# Substitutions in a minibinder against an isochorismatase-like protein

The target is an isochorismatase-like domain-containing protein from Lactobacillales.

Target sequence: MGKRALLIIDLQVGLESGEKKLYQLDQVIEQVNEQIEHYRKNEQPIIFIQHEDEDLVADSPSWQLFSTLKVENNDYFVGKTHANSFYQTVLGELLEQLNIKELEICGAQTEYCVDTTICMAHGLGYQLFMRKGTVTTLDNNQLTAPQIIAHHEAIWDNRFLTIL

Starting binder sequence: GEEERQFRLKLLLLQMKNLEMQLSKQVDALIKKGYSKEEILALVQKLFDRVYALMEKYQISAEDPKVKKMMGKFEAIRRKVEALN

Folding the sequences together gives this model.
Amino acid sequence: MGKRALLIIDLQVGLESGEKKLYQLDQVIEQVNEQIEHYRKNEQPIIFIQHEDEDLVADSPSWQLFSTLKVENNDYFVGKTHANSFYQTVLGELLEQLNIKELEICGAQTEYCVDTTICMAHGLGYQLFMRKGTVTTLDNNQLTAPQIIAHHEAIWDNRFLTIL
Amino acid sequence: GEEERQFRLKLLLLQMKNLEMQLSKQVDALIKKGYSKEEILALVQKLFDRVYALMEKYQISAEDPKVKKMMGKFEAIRRKVEALN
């Protein structure tokens, strides 16, 4: 039985600091929560990835998941220190134990941790899915967040994943 | 049943492995940045508290031999921090 898991990447308080605001965060969280509810109703696993570094120290306020996410104690949690969610983490072992062959991926930042994890998961042979409106990022010096998101969705769709 | 307990134990040990890797990397980073021993020990205690919460979540005793072995890894990190000047 090939179960699908929901993989939620780095939706953590510390991604917003000062003037840095994630594009349409409230709407993204609303869409992610809809998927969380769907996966729970179908008894499919939900895995939160939390990035850790010297600014995102474990159990610090900045490291915490956004409080509006519908997180439950029975969900799975995986810490990472690199953009690739599989690199030097227990994620691969966890997915194997849960007999997961399919992943729906969402979270932040579109062009960093999300993109890197998509590429790795595809290379490892997972079948991938994404619901539109469930990734976000910041503006950078060259591009706006909506430009970054649209660009990556165009690359990903029907090549790395299926947009639902 | 015992099969369900073994499944819960495997998941607990994976989650403990996740926290041990997290703690080891965070402690090393804070030492390099010059955080005080007391600040680092406070982090260590918070992760210990999470480990005990995981045991309760998965309904596995702290006396399980595999759990004890993994706890030894957490205690080794604590001792490393306690030995700092």
């Amino acid at each position: 039985m090939g179960k699908r898991a929901l993989l939620i990447i780095d939706l953590q308080v510390g991604l917003e600091s000062g003037e840095k605001k994630l594009y349409q965060l409230d709407q993204v969280i609303e869409q992610v929560n809809e998927q969380i509810e769907h996966y729970r109703k179908n008894e499919q696993p939900i895995i939160f990835i939390q990035h850790e570094d010297e600014d995102l120290v474990a159990d610090s306020p900045s490291w915490q998941l956004f409080s509006t996410l519908k997180v439950e104690n029975n969900d799975y949690f995986v810490g990472k220190t690199h953009a690739n969610s599989f690199y030097q983490t227990v994620l691969g072992e966890l997915l194997e134990q849960l007999n997961i062959k399919e992943l729906e991926i969402c979270g932040a930042q579109t062009e960093y941790c999300v993109d890197t994890t998509i590429c790795m998961a595809h290379g490892l042979g997972y079948q991938l899915f994404m619901r539109k409106g469930t990734v976000t990022t910041l503006d950078n010096n060259q591009l706006t967040a909506p430009q970054i998101i649209a660009h990556h969705e165009a690359i990903w769709d029907n090549r790395f994943l299926t947009i639902l | 049943g015992e099969e369900e307990r073994q499944f819960r134990l495997k998941l607990l040990l994976l989650q403990m492995k996740n926290l041990e890797m997290q703690l080891s990397k965070q402690v090393d980073a804070l030492i390099k940045k010059g955080y005080s021993k007391e600040e680092i020990l406070a982090l260590v205690q918070k992760l210990f508290d999470r480990v005990y919460a995981l045991m309760e979540k998965y309904q596995i005793s702290a006396e399980d031999p595999k759990v004890k072995k993994m706890m030894g890894k957490f205690e080794a990190i604590r001792r490393k921090v306690e030995a700092l000047n």

All structures and changes in binding described here are computed predictions, with no laboratory measurement behind them.

## L14I

Q: Leu14, in the binder's first helix, rests against the target's Glu93 and Gln97. What happens when it becomes isoleucine?

A: The variant is expected to be a much stronger binder and becomes the template for further substitutions. Ile14 keeps those partners and adds Val90 and Leu94 of the same target helix, while the binder's Leu11 gains the target's Gln97 and Leu98. The two side chains are equal in size, so branching nearer the backbone probably fits this surface better.

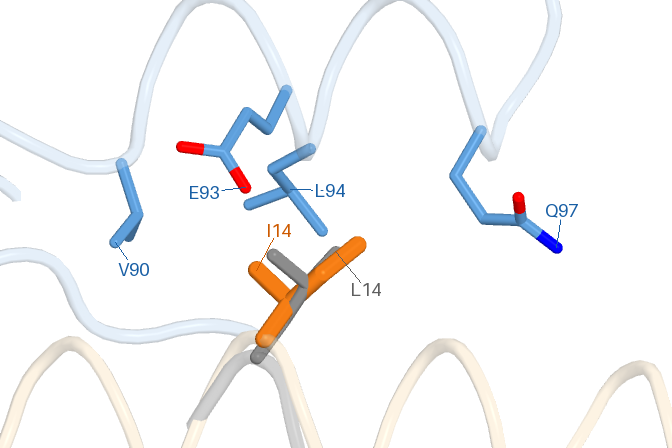
L14I, with the old side chain in gray, the new one in orange, and the target's Val90, Glu93, Leu94 and Gln97 in blue. Only one of the repeated predictions is pictured each time, with dashes for its possible hydrogen bonds; only those that persist from model to model count as bonds in the text.

## Q15F

Q: The binder's Gln15 forms a hydrogen bond with the target's backbone at Phe77. How does phenylalanine fare in its place?

A: A far weaker binder is expected, so Gln15 stays. The ring lies against the target's Tyr76 and Leu94 but cannot make the hydrogen bond, and the binder's Leu11 loses the target's Tyr76 and Leu98. The added bulk may disturb the neighboring packing.

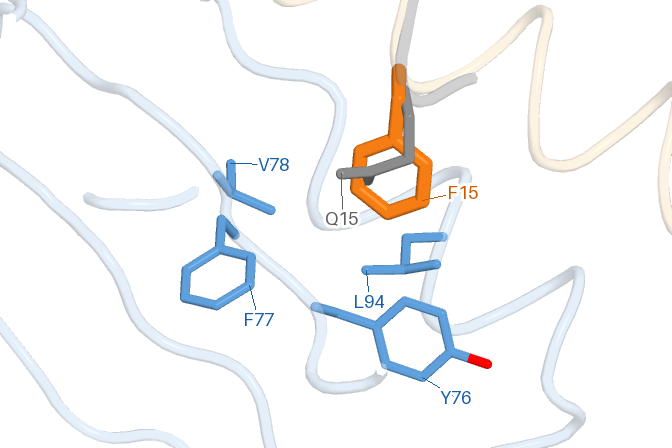
Q15F beside the target's Tyr76, Phe77, Val78 and Leu94.

## L43E

Q: In the binder's second helix, Leu43 only grazes the target's Ala58. What does glutamate do here?

A: Predicted binding is about the same, and the template keeps leucine. Glu43 sits near the target's similarly charged Asp59, perhaps with enough water around it to soften the repulsion. The binder's Gln15 also loses its hydrogen bond, suggesting that this loss alone does not explain Q15F.

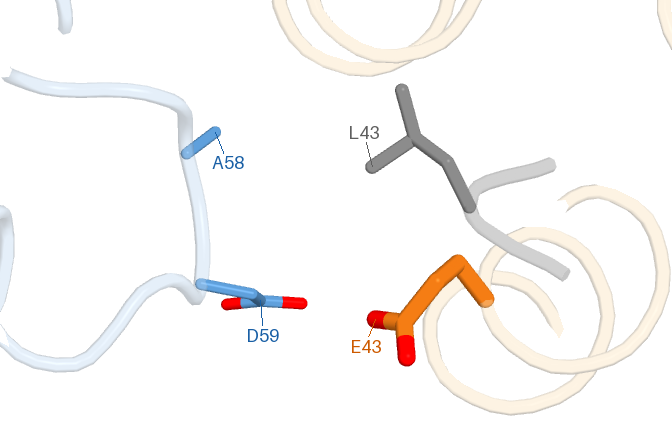
L43E near the target's Ala58 and Asp59.

## K25R

Q: Back in the binder's first helix, Lys25 touches the target's Thr81 and forms a hydrogen bond with it. Does it matter if arginine supplies the positive charge instead?

A: It does: this variant is expected to be a much stronger binder, and it is the new template. Arg25 stays against Thr81 and forms a salt bridge with the target's Glu52, plausibly thanks to its longer reach and broader charged group. Other shifts may contribute: the binder's Ala29 meets the target's Val57, and the binder's Lys32 pairs with the target's Glu54, although binder residues Gln15, Gln22 and Lys57 lose hydrogen bonds.

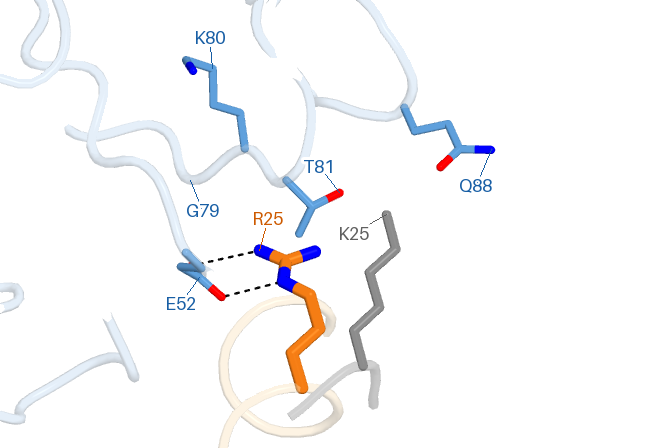
K25R among the target's Glu52, Gly79, Lys80, Thr81 and Gln88.

## R25E

Q: The binder's Arg25 now pairs with the target's Glu52 and leans on Thr81. What follows from changing it to glutamate?

A: The result is expected to be a much weaker binder, and arginine is retained. The salt bridge and the Thr81 contact disappear, leaving Glu25 close to Glu52, where the two acids likely repel. Taken together, lysine, arginine and glutamate suggest that this site favors a positive charge able to reach Glu52.

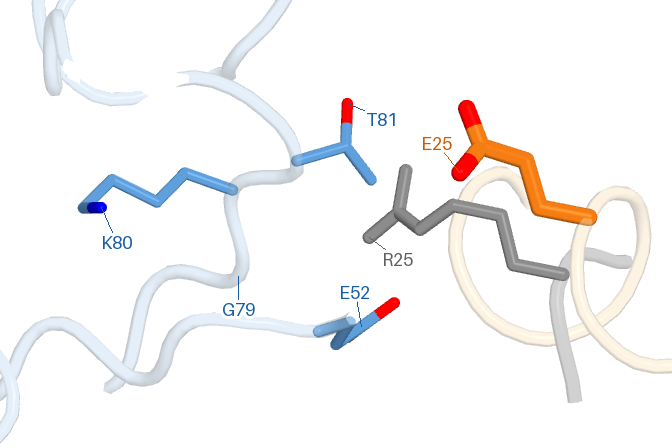
R25E with the target's Glu52, Gly79, Lys80 and Thr81.

## K10N

Q: Lys10 of the binder lies against the target's Gln97. What if it becomes the shorter, neutral asparagine?

A: No real change in binding is expected, and the substitution is not carried forward. Asn10 still touches Gln97, so this contact seems to need neither lysine's length nor its charge.

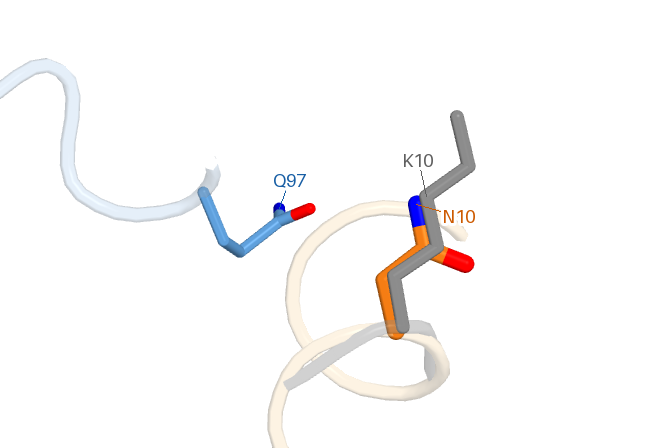
K10N next to the target's Gln97.

## Y58W

Q: Tyr58, in the binder's second helix, just brushes the target's Tyr76. How does the larger ring system of tryptophan compare?

A: Tryptophan is expected to make a weaker binder, so the template keeps tyrosine. Trp58 does settle against Tyr76, and the binder's Lys57 gains a hydrogen bond to the target's Asn73 backbone, but the binder's Ala29 leaves the target's Val57. These contacts do not clearly explain the result, though a small shift of the whole binder is possible.

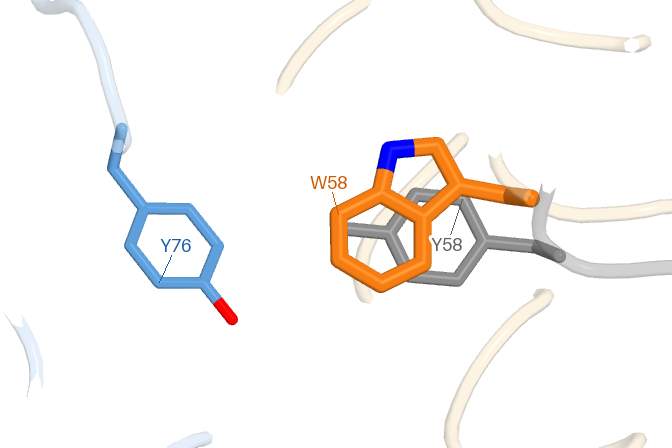
Y58W alongside the target's Tyr76.

## I14N

Q: The binder's Ile14 nestles among the target's Val90, Glu93, Leu94 and Gln97. What is the effect of asparagine, similar in size but polar?

A: This variant is expected to be a far weaker binder, and Ile14 remains. Its placement on the target is too uncertain for new contacts to be described. An amide beside Val90 and Leu94 would probably shed water without finding replacement hydrogen bonds, a cost that leucine and isoleucine avoid.

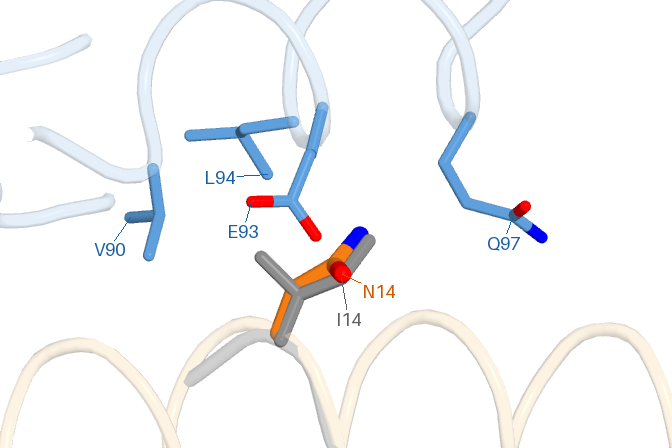
I14N laid onto the template's pose, with the target's Val90, Glu93, Leu94 and Gln97.

## Q26A

Q: In the template, the binder's Gln26 touches the target's Ala58 and forms a hydrogen bond with its backbone. What comes of trimming it to alanine?

A: A stronger binder is expected, and this variant takes over as the template. Ala26 only skims the target's Val57 and Ala58. One helical turn away, the binder's Gln22 leaves Ala58 for the target's Glu52 and Gly79, forming a hydrogen bond with Glu52. The smaller residue may give its neighbor room to sit better.

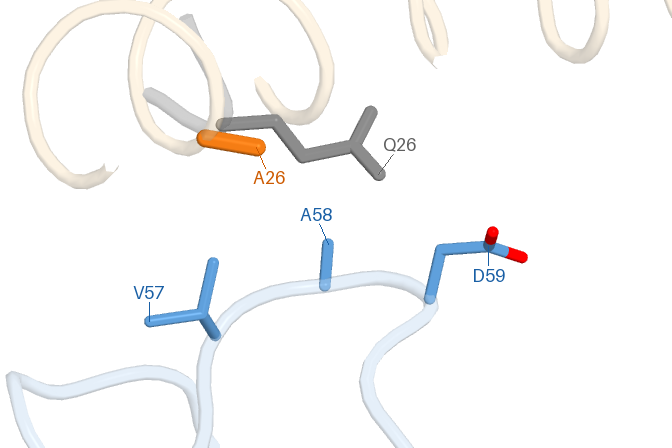
Q26A opposite the target's Val57, Ala58 and Asp59.

## N18T

Q: The binder's Asn18 makes hydrogen bonds to the target's backbone at Phe77 and Gly79, and touches Val78 and Val90. How does threonine perform here?

A: It is expected to give a weaker binder, so Asn18 is kept. Thr18 holds on to Gly79 and Val90 but loses Phe77 and Val78. An amide has separate donor and acceptor groups, which likely span the edge of this target strand as a short hydroxyl side chain cannot.

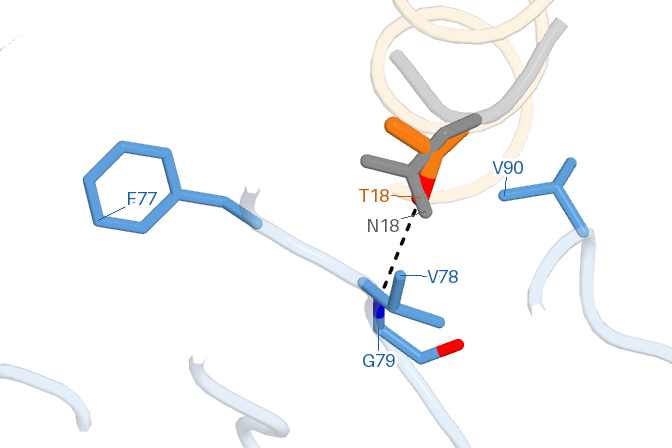
N18T with the target's Phe77, Val78, Gly79 and Val90.

## A29K

Q: Ala29 of the binder sits against the target's Val57. What does a long, positively charged lysine change?

A: The variant is expected to be neither a stronger nor a weaker binder, and alanine stays. Lys29 touches the target's Asp53 and Glu54 as well as Val57, but forms no salt bridge. The extra contact may merely offset the cost of restraining a flexible side chain.

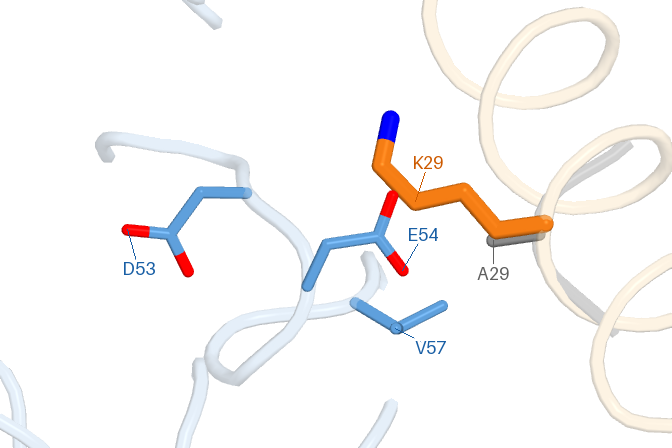
A29K beside the target's Asp53, Glu54 and Val57.

## M70L

Q: Met70, in the binder's third helix, has no lasting contact with the target. What happens with leucine there?

A: Expected binding is essentially unchanged, and so is the template. Leu70 also lacks a steady partner on the target, and this exchange of hydrophobic residues presumably leaves the binding face intact.

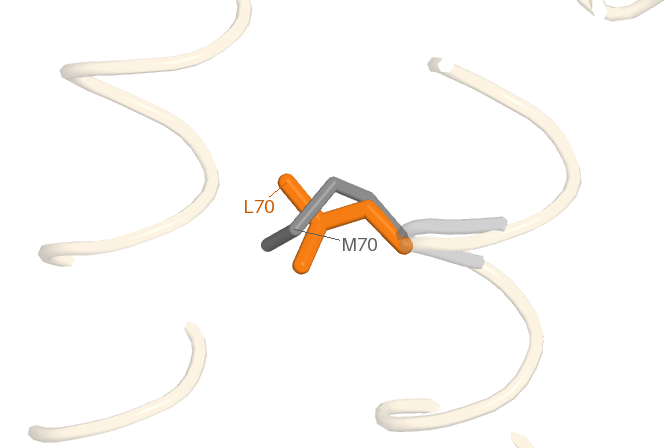
M70L, with no target residue near enough to be drawn.

## Q22E

Q: The binder's Gln22 lies against the target's Glu52 and Gly79, with a hydrogen bond to Glu52. What if glutamate, nearly identical in shape, replaces it?

A: A much weaker binder is expected, and the template retains glutamine. Glu22 puts a negative charge near Glu52 where there was a hydrogen bond donor, likely turning attraction into repulsion. The binder's Gln15 also parts from the target's Tyr76.

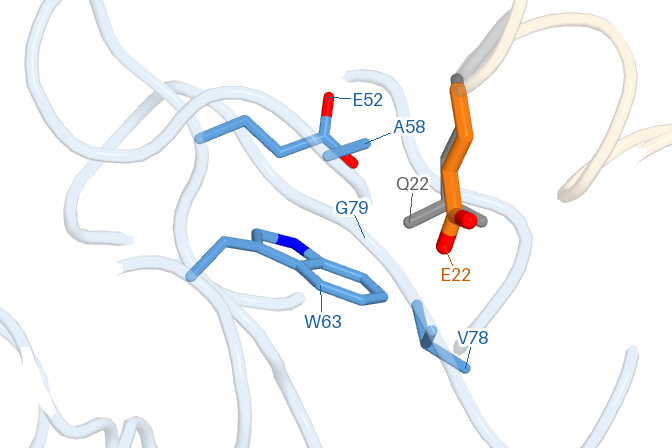
Q22E among the target's Glu52, Ala58, Trp63, Val78 and Gly79.

## L11F

Q: Leu11 of the binder meets the target's Gln97 and Leu98. Where does a change to phenylalanine lead?

A: It leads to what is expected to be a weaker binder, so leucine stays. Phe11 keeps those partners and adds the target's Tyr76 and Leu94, but the binder's Gln15 loses its own contact with Tyr76. The ring may crowd a patch that leucine already fits.

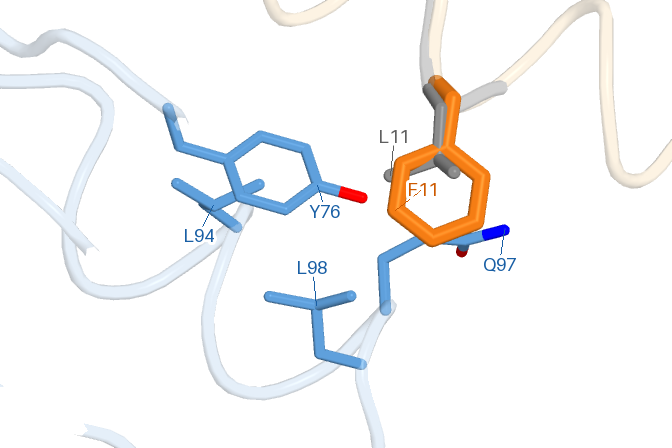
L11F with the target's Tyr76, Leu94, Gln97 and Leu98.

## K57N

Q: Lys57, in the binder's second helix, currently rests on the target's Asn74. What does asparagine do in its place?

A: Predicted binding holds roughly level, and the template is unaltered. Asn57 scarcely reaches Asn74, which suggests that contact with this loop contributes little.

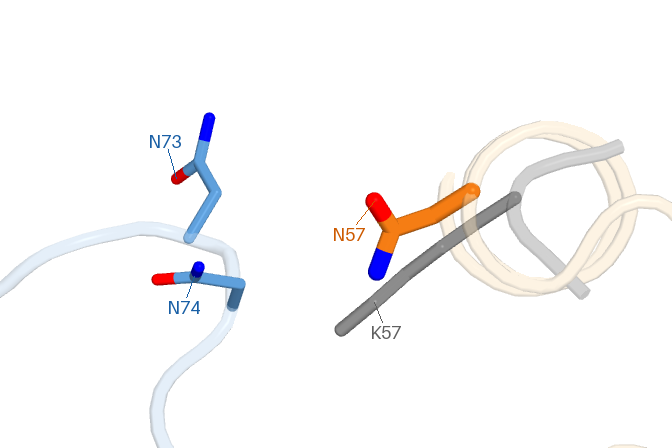
K57N near the target's Asn73 and Asn74.

## F7W

Q: Early in the binder's first helix, Phe7 lies on the target's Gln97. How does tryptophan fare?

A: The variant is expected to be a comparable binder and is not adopted. Trp7 touches the target's Leu98 and forms hydrogen bonds with Gln97 that involve each residue's backbone. Further along, the binder's Gln22 packs less closely with the target's Glu52, so gains and losses may cancel.

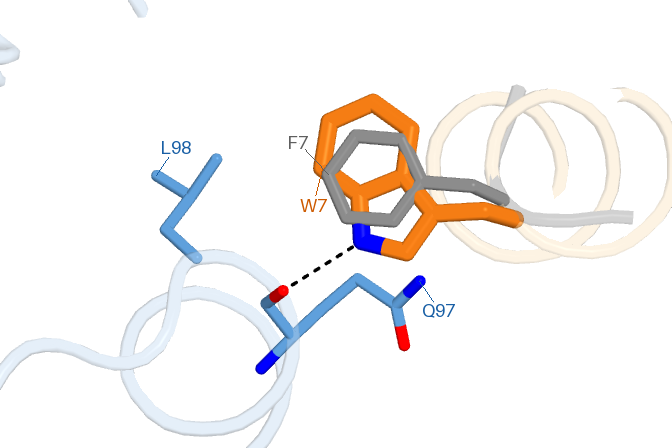
F7W beside the target's Gln97 and Leu98.

## L14I, K25R and Q26A together

The best design overall carries L14I, K25R and Q26A. It is expected to be a much stronger binder than the starting design, and its interface is predicted with confidence.

Final binder sequence: GEEERQFRLKLLLIQMKNLEMQLSRAVDALIKKGYSKEEILALVQKLFDRVYALMEKYQISAEDPKVKKMMGKFEAIRRKVEALN

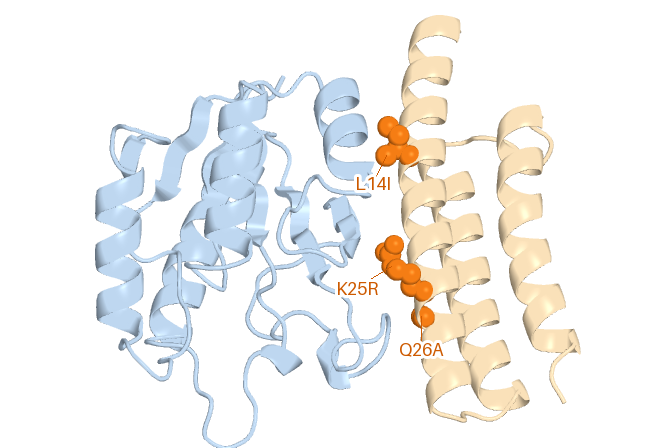
The whole final complex, with the target in pale blue, the binder in pale orange, and the side chains that differ from the start as orange spheres.

What, then, does this target want from a binder? The predictions favor an interface carried mainly by the binder's first helix. Against the target helix running from Val90 to Leu98, they prefer aliphatic side chains of the appropriate shape: isoleucine at binder position 14 and leucine at 11. Along the target strand from Tyr76 to Gly79, they prefer amides: glutamine at 15 and, for backbone hydrogen bonds, asparagine at 18. Around the target's Glu52, they favor a neutral hydrogen bond donor at 22 and arginine at 25, with a small residue nearby at 26.

The predictions argue against acids at binder positions 22 and 25, a polar residue at 14, threonine at 18, and bulkier aromatic replacements at 11, 15 and 58, even where these add contacts. Positions 7, 10, 29, 43, 57 and 70 each tolerate the one substitution tried, with no expected gain.